Scientist: The target is a pyridoxamine 5'-phosphate oxidase family protein from Thermoplasmata, with this sequence: MAKLTQQMADIFRNNKTIMLATASKDGVPNVAPMGMVILQDDLETIWIVDNYMNKTLCNLLDNPVCAISVVEPGTPPISFEFKGDVTIENSGADYEKAVAFAHSKSDKYPANNLLKIRIKEIYNETPGPGAGSKV

The starting minibinder is: SKSEEELEKEMFEAYLDGKKVIFRKMIEKAAATKDPAEQRKKVKELKFLAKIVQKQSRGKGGNEEFEDVLQTEIFPYVEKALNN

The two are predicted to dock like this:
């Protein structure tokens, strides 16, 4: 388990779109932008609403791990990588909250699944001597 | 060059093609699950997702090939698995 600092949380929430990386069992990577993303108040869990996922979902069914990259632009840019385990839900109280969130944006969003990401590791990716170090 | 309508139809058909792959993988995962309660949960998740996507497809005018996959492959598995 790893918990975001307030700085990390602020950077995460300021990214309108986050990049979600997944991989097949054979290690073939996939990266997709995600806009329906909620960092939970525990700072350990990220929710993503799956409206139209296919390749990402296919990977997660076989290999339920992911990585997320966030960047605060600047000189130098400040960047973190969050690695986590993914569970997928399409029923229950948390799923119903996720549907409500998606429908608050537009009732046309299908909200096929809720992805729940439990953050396991955090890495500093800010350019410099400490890039890639585990936090 | 393709019209906007033709492109939208092709994109939705590609989406449905991806869902066929997802459903078959979900069947594989459910069939490999040894714990009966966990297997039943996975089959219910498949059923729910397939019903949602079926509604999406029908709402866009339907897709004969996709509907055939649901009726001959996906829903028969779901019925068999939930009635055991």
């Amino acid at each position: 388990m790893a918990k975001l600092t307030q700085q990390m949380a602020d950077i995460f929430r300021n990214n309108k779109t986050i990049m979600l990386a997944t991989a097949s069992k054979d290690g073939v990577p996939n990266v997709a932008p995600m806009g329906m993303v909620i960092l939970q108040d525990d700072l350990e869990t990220i929710w993503i609403v799956d409206n139209y996922m296919n390749k990402t979902l296919c990977n997660l069914l076989d290999n339920p791990v992911c990585a997320i990259s966030v960047v605060e632009p600047g000189t130098p840019p400040i960047s973190f990588e969050f690695k986590g385990d993914v569970t997928i839900e399409n029923s229950g109280a948390d799923y119903e909250k996720a549907v409500a969130f998606a429908h608050s944006k537009s009732d046309k969003y299908p909200a096929n699944n809720l992805l729940k990401i439990r953050i396991k590791e955090i890495y500093n990716e800010t350019p410099g001597p400490g890039a890639g170090s585990k936090v | 060059s393709k019209s906007e309508e033709e492109l939208e139809k092709e994109m939705f058909e590609a989406y449905l093609d991806g869902k066929k792959v997802i459903f078959r993988k979900m069947i594989e995962k459910a069939a490999a699950t040894k714990d009966p309660a966990e297997q039943r949960k996975k089959v219910k998740e498949l059923k729910f997702l397939a019903k949602i996507v079926q509604k999406q497809s029908r709402g866009k005018g339907g897709n004969e090939e996709f509907e055939d996959v649901l009726q001959t492959e996906i829903f028969p598995y779901v019925e068999k698995a939930l009635n055991n």

All structures and effects here come from computation, not from experiment.

The first mutation in the binder is p.Lys25Gly. What does it do?

Colleague: Lys25, in helix 1, lies against the target's Cys58, Leu61 and Asp62 and forms a salt bridge with that aspartate. Glycine is predicted to diminish binding greatly, and the variant has no reliable bound model. Removing the side chain probably costs both packing and charge pairing, and glycine may also loosen the helix.

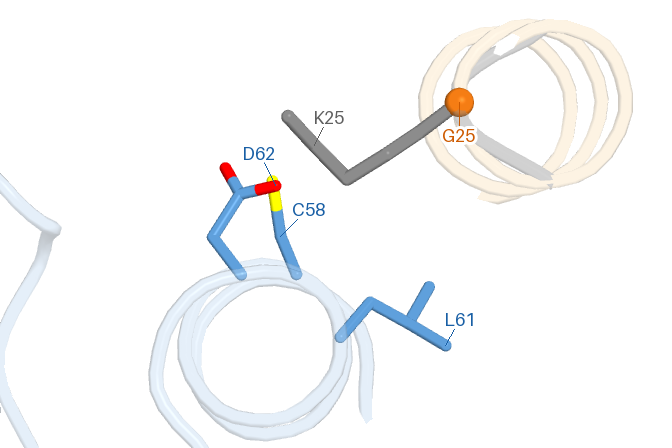
The p.Lys25Gly variant is overlaid on the earlier pose near target Cys58, Leu61 and Asp62, with the old residue gray, the new one orange and the target's residues blue. Throughout, dashed lines are the polar contacts of just the one model drawn; the text counts only contacts that most of the models share.

Scientist: What about p.Tyr15His, on the same helix?

Colleague: The tyrosine rests on target Tyr52, hydrogen-bonds to target Asn112 and uses its backbone to bond to target Asn54. This variant is predicted to bind more weakly than the start. Its placement is uncertain, but the smaller ring may be unable to reach Asn112 while covering Tyr52.

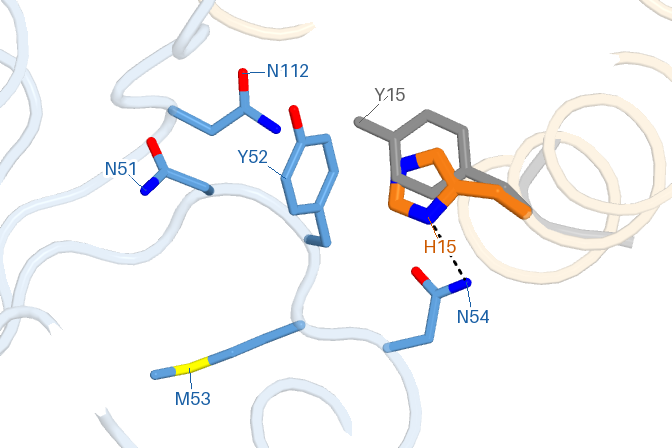
The p.Tyr15His site is shown with target Tyr52, Asn54 and Asn112.

Scientist: And p.Glu45Gln, in helix 2?

Colleague: Glu45 sits against target Asn90 and hydrogen-bonds to it through its own backbone. The predicted effect is positive, making this the running best. Gln45 keeps those contacts and adds a hydrogen bond to the backbone of target Ile88, while binder Lys19 settles against target Asn54. The likely advantage is that an amide can donate a hydrogen to a backbone carbonyl, which a charged carboxylate cannot.

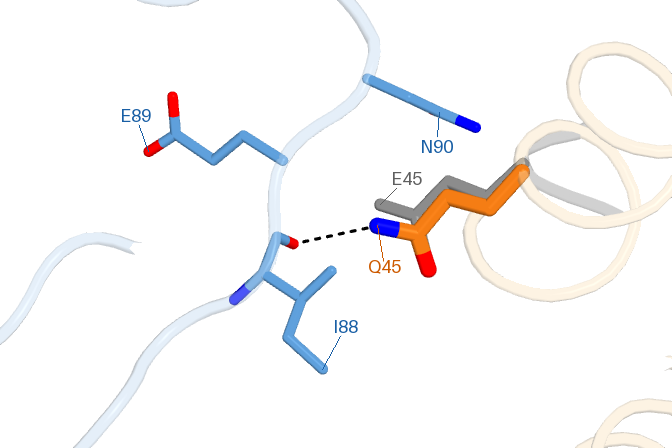
Target Ile88, Glu89 and Asn90 are drawn around p.Glu45Gln.

Scientist: With Gln45 in place, how does p.Lys19Leu fare?

Colleague: This helix 1 lysine hydrogen-bonds to the backbone of target Met53 and to target Asn54, which it also leans on. The variant is predicted to bind far more weakly, and no dependable pose emerges. Leucine's side chain cannot form hydrogen bonds, so it presumably leaves those polar groups without a partner.

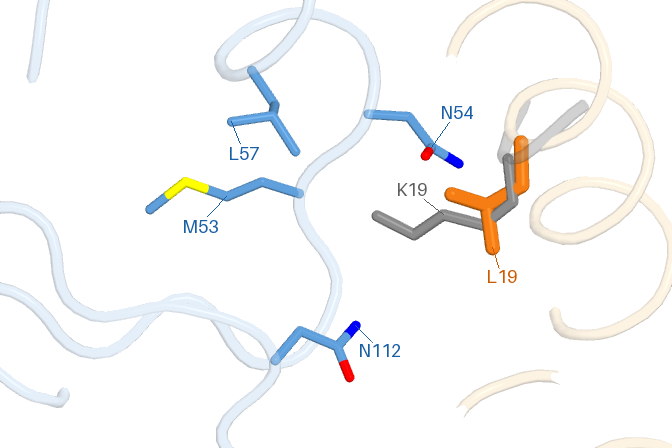
The p.Lys19Leu variant is superimposed on the earlier pose beside target Met53, Asn54 and Leu57.

Scientist: What happens with p.Leu49Thr?

Colleague: Leu49, in helix 2, packs against target Asn112. The predicted effect is strongly negative. Threonine only grazes the target's Asn90, Asn112 and Asn113. Binder Ile52 gains contact with target Pro110, but hydrogen bonds vanish from binder Lys19 to target Asn54 and from binder Gln56 to target Asn112. Leucine's bulk may help seat the binder so that those bonds can form.

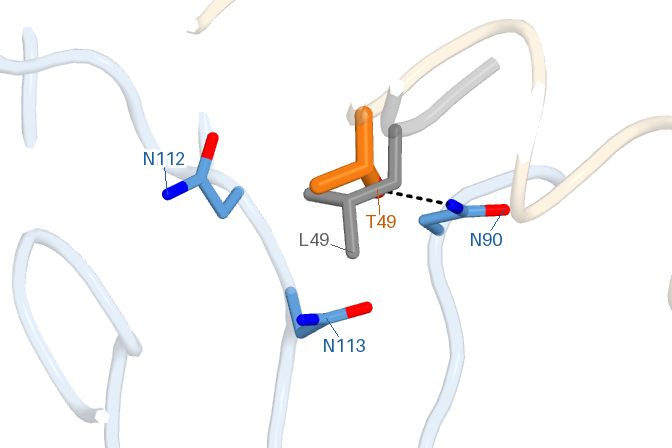
The p.Leu49Thr site appears with target Asn90, Asn112 and Asn113.

Scientist: Back in helix 1, what does p.Ile22Tyr do?

Colleague: Ile22 nestles among the target's Asn54, Leu57, Cys58 and Leu61. Tyrosine is predicted to diminish binding sharply. Its contacts cannot be assigned with confidence, but a large ring with a hydroxyl is plausibly too bulky and polar for this mostly hydrophobic patch.

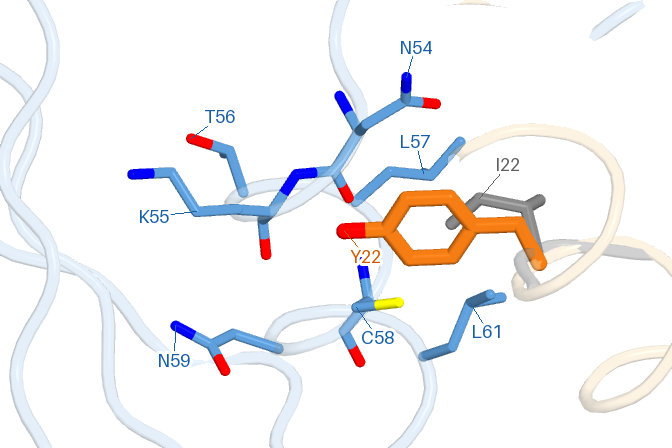
The p.Ile22Tyr variant is laid over the earlier pose near target Asn54, Leu57, Cys58 and Leu61.

Scientist: And the pair p.Lys19Arg + p.Gln56His?

Colleague: Binder Lys19 bonds to the target's Met53 backbone and Asn54. Gln56, in the binder's helix 2, touches target Pro110 and hydrogen-bonds to target Asn112. Together, their replacements have a large negative predicted effect, with no trustworthy pose. Arginine keeps the charge and both remain polar, so shape or reach may be the problem, but neither mutation can be singled out.

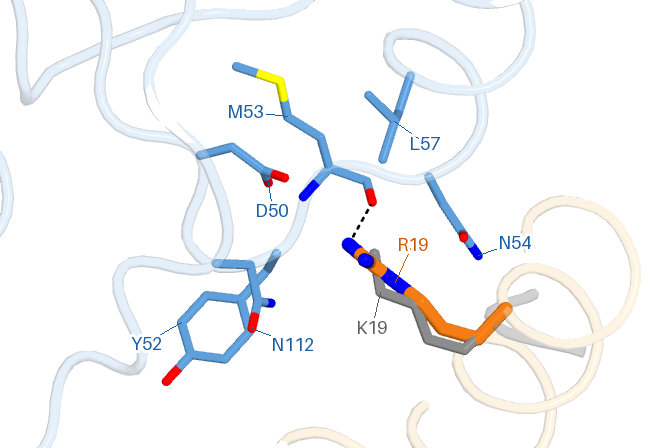
The p.Lys19Arg mutation is shown beside target Asp50, Met53 and Asn54.

Scientist: How about p.Lys29Glu?

Colleague: Lys29, in helix 1, lies against target Asp62 in a salt bridge. Reversing its charge is predicted to diminish binding severely. The bound arrangement is unresolved, though repulsion between glutamate and that aspartate is a likely cause.

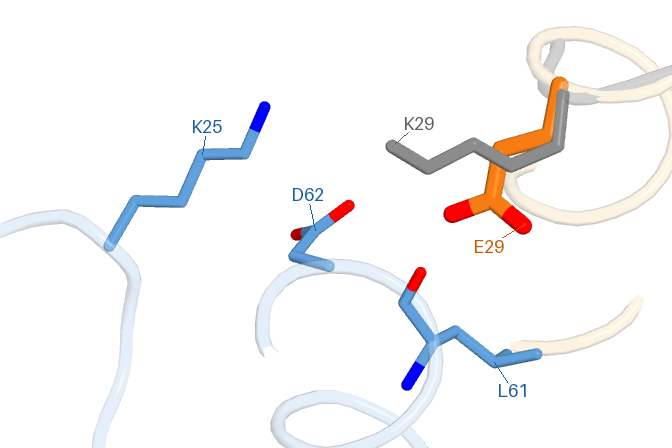
The p.Lys29Glu variant is overlaid on the earlier pose with the target's own Lys25, Leu61 and Asp62.

Scientist: And p.Lys29His at the same position?

Colleague: It replaces the same lysine paired with target Asp62. Histidine is predicted to boost binding, and it joins Gln45 in the running best. His29 hydrogen-bonds to Asp62 and to the backbone of target Leu61, and also rests against that leucine, although binder Lys19 loses its packing with target Asn54. Apparently a salt bridge is dispensable here when a ring supplies both hydrogen bonding and close contact.

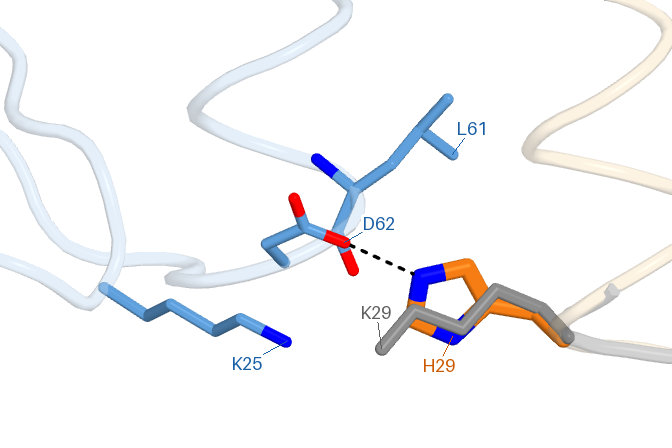
The target's Lys25, Leu61 and Asp62 are drawn around p.Lys29His.

Scientist: What follows from p.Gln45Asn?

Colleague: Binder Gln45 reaches the backbone of target Ile88 as well as contacting target Asn90. The variant is predicted to bind much more weakly than the running best. Asparagine retains the Asn90 contacts but loses the bond to Ile88, and binder His29 no longer packs against target Leu61. The same amide, on a chain one carbon shorter, seems to fall short of its partner.

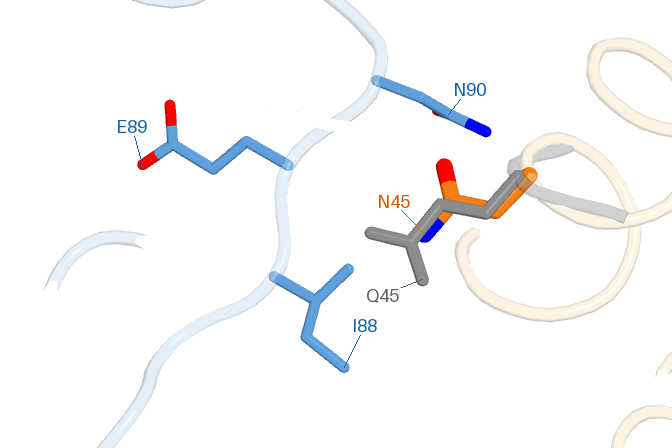
The p.Gln45Asn site is shown with target Ile88, Glu89 and Asn90.

Scientist: What about p.Tyr15Leu + p.Leu49Tyr, one on each helix?

Colleague: Binder Tyr15 engages the target's Tyr52, Asn54 and Asn112, and binder Leu49 also meets Asn112. The predicted effect is strongly negative, and the binder cannot be placed reliably. Leucine lacks a hydrogen-bonding hydroxyl at 15, and tyrosine may crowd position 49, but their shares cannot be separated.

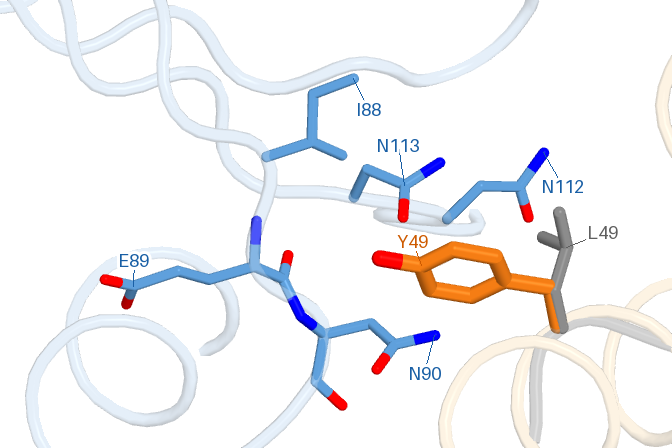
The p.Leu49Tyr mutation is superimposed on the earlier pose near target Asn90, Asn112 and Asn113.

Scientist: How does p.Ile52Val compare?

Colleague: Ile52, in the binder's helix 2, only brushes target Pro110 and Asn112. Predicted binding is essentially unchanged, so the running best keeps isoleucine. Valine makes just a glancing contact with Asn112. Trimming a side chain that is hardly engaged probably costs little.

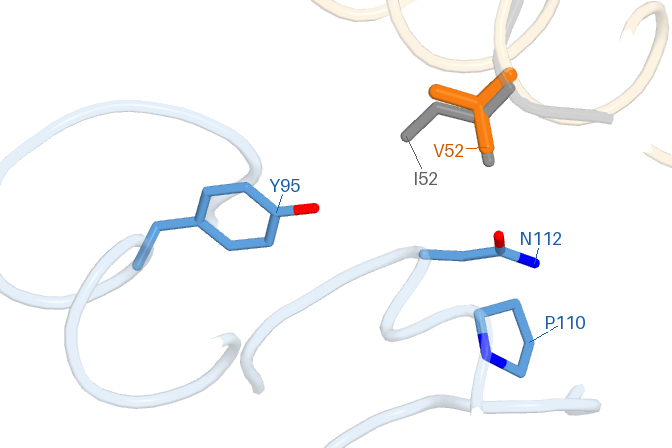
Target Tyr95, Pro110 and Asn112 appear beside p.Ile52Val.

Scientist: And p.Phe48Asp + p.Val53Ile, both in helix 2?

Colleague: Phe48 lies across the target's Asn90 and Tyr95, while binder Val53 scarcely reaches target Asn112. The pair is predicted to diminish binding. Asp48 only skims target Asn90 and Ser91, and Ile53 stays marginal. Packing is also lost between binder Ile22 and target Asn54, and between binder Gln45 and target Asn90. Losing the aromatic surface is a plausible cause, though neither mutation is tested alone.

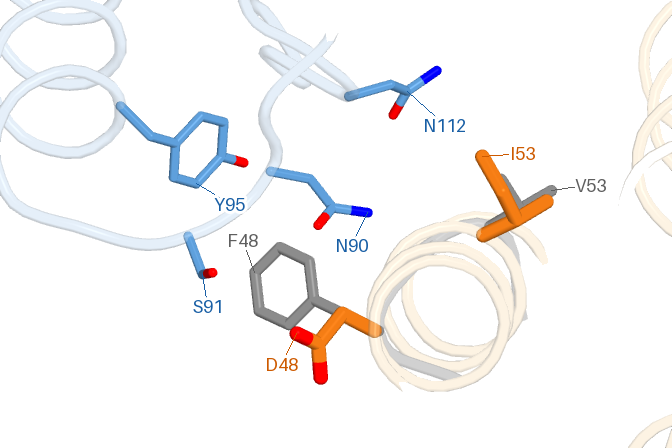
The p.Phe48Asp + p.Val53Ile sites are shown with target Asn90, Ser91, Tyr95 and Asn112.

Scientist: What does p.Ile22Val + p.Ile52Arg give?

Colleague: Binder Ile22 contacts the target's Asn54, Leu57, Cys58 and Leu61, whereas binder Ile52 hardly meets target Pro110 and Asn112. This variant is predicted to bind more tightly, and both mutations enter the running best. Val22 keeps only the Asn54 and Leu57 contacts. Arg52 lies against target Tyr95 and hydrogen-bonds to it and to the backbone of target Asn112. Binder Lys19 regains its packing with target Asn54, and binder Phe48 exchanges target Tyr95 for Ser91. Arginine's reach to new polar partners may help, but the credit belongs to the pair.

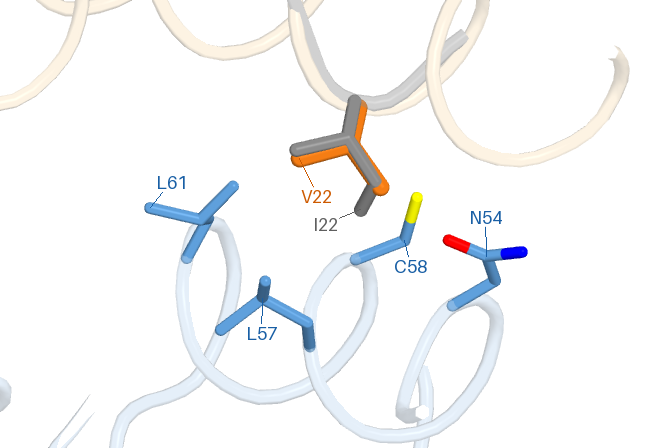
The p.Ile22Val mutation appears with target Asn54, Leu57, Cys58 and Leu61.

Scientist: On that background, what about p.Gly18Ser + p.Val53Glu?

Colleague: Gly18, in helix 1, makes faint contact with target Asn54, as Val53, in helix 2, does with target Asn112. The pair is predicted to diminish binding greatly, leaving no credible pose. Such light contacts do not explain the result. There may be no room for serine, or the new charge may be poorly tolerated.

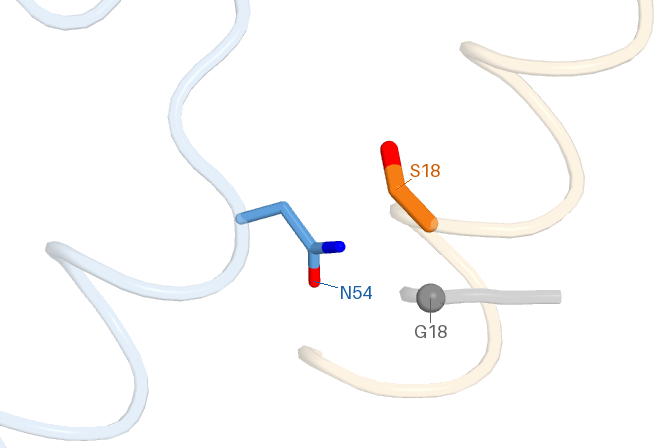
The p.Gly18Ser mutation is drawn next to target Asn54.

Scientist: And p.Val22Glu?

Colleague: The valine sits against target Asn54 and Leu57. With glutamate, the binder is predicted to bind far more weakly. Glu22 keeps only Leu57, binder Lys19 loses its hydrogen bond and packing with target Asn54, and binder Lys25 loses its packing with target Asp62. A carboxylate probably sits badly on this largely nonpolar patch and disturbs its neighbors.

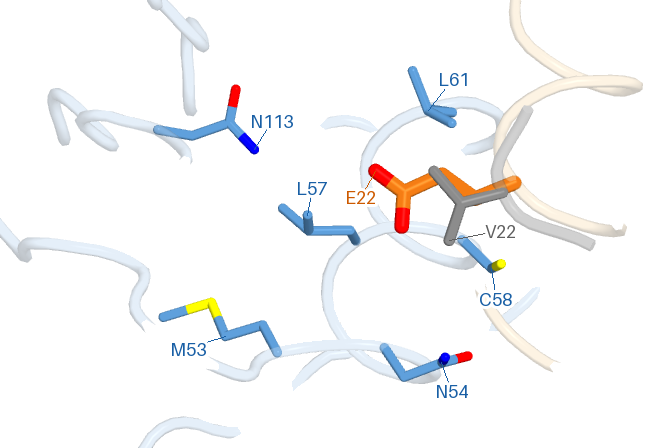
Target Asn54, Leu57, Cys58 and Leu61 are shown around p.Val22Glu.

Scientist: What is the effect of p.Lys19Thr?

Colleague: In the running best, Lys19 bonds to the backbone of target Met53 and both bonds to and leans on target Asn54. The predicted effect is negative. Thr19 hydrogen-bonds to Asn54 through its side chain and backbone but misses Met53. Binder Tyr15 gains packing with target Asn54, and binder Arg52 trades its bond to the target's Asn112 backbone for one to the backbone of Asn90, which it now also lies against. A short polar residue seems to replace only part of what lysine does.

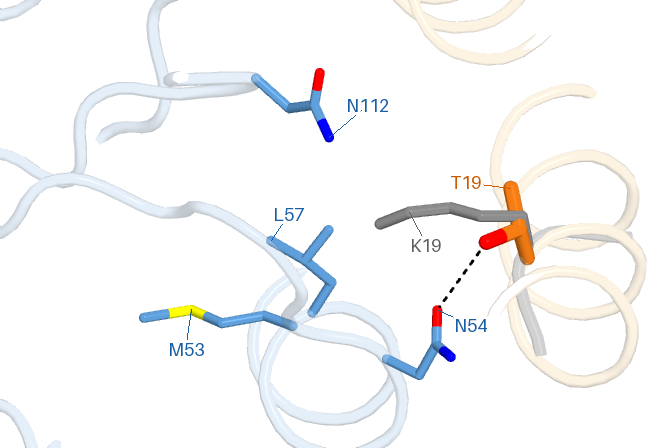
The p.Lys19Thr site appears with target Met53, Asn54, Leu57 and Asn112.

Scientist: How about p.Arg52Lys?

Colleague: The arginine engages target Tyr95 and the backbone of target Asn112. The predicted effect is about neutral, so arginine stays. Lys52 instead hydrogen-bonds to the backbone of target Pro110 and lies along Pro110 and Asn112, while binder Phe48 loses its packing with target Ser91. Either long, positively charged side chain appears able to find partners here.

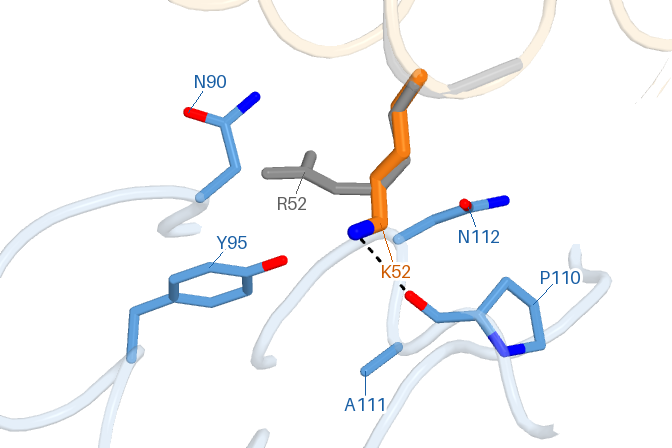
The p.Arg52Lys site is drawn with target Tyr95, Pro110 and Asn112.

Scientist: Which design comes out best overall?

Colleague: The one carrying p.Ile22Val + p.Lys29His + p.Glu45Gln + p.Ile52Arg. It is predicted to bind far more tightly than the start, and its interface is modelled with confidence. Its sequence is: SKSEEELEKEMFEAYLDGKKVVFRKMIEHAAATKDPAEQRKKVKQLKFLAKRVQKQSRGKGGNEEFEDVLQTEIFPYVEKALNN

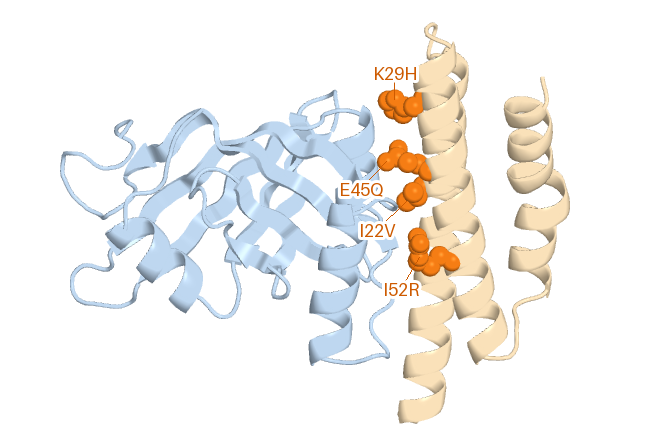
The whole complex has the target in pale blue and the binder in pale orange, with side chains that differ from the start as orange spheres.

Scientist: So what does this target want from a binder?

Colleague: On the binder's helix 1, the predictions favor tyrosine at 15 against target Tyr52 and Asn112, and lysine at 19 reaching target Met53 and Asn54. They favor a compact hydrophobic residue at 22 against target Leu57, with lysine at 25 and histidine at 29 meeting target Leu61 and Asp62.

On helix 2, they favor glutamine at 45, long enough to bond to the backbone of target Ile88, and leucine at 49 against target Asn112. Arginine or lysine suits 52, near target Tyr95 and Pro110. The binder's Gly18, Phe48, Val53 and Gln56 look worth keeping, though the evidence comes only from paired mutations.

The predictions disfavor negative charge at 22 or 29, a bulky ring at 22, a nonpolar residue at 19, and smaller side chains at 15, 25, 45 or 49. Much of this site consists of asparagines and exposed backbone, which appear to reward hydrogen-bonding groups with just enough reach.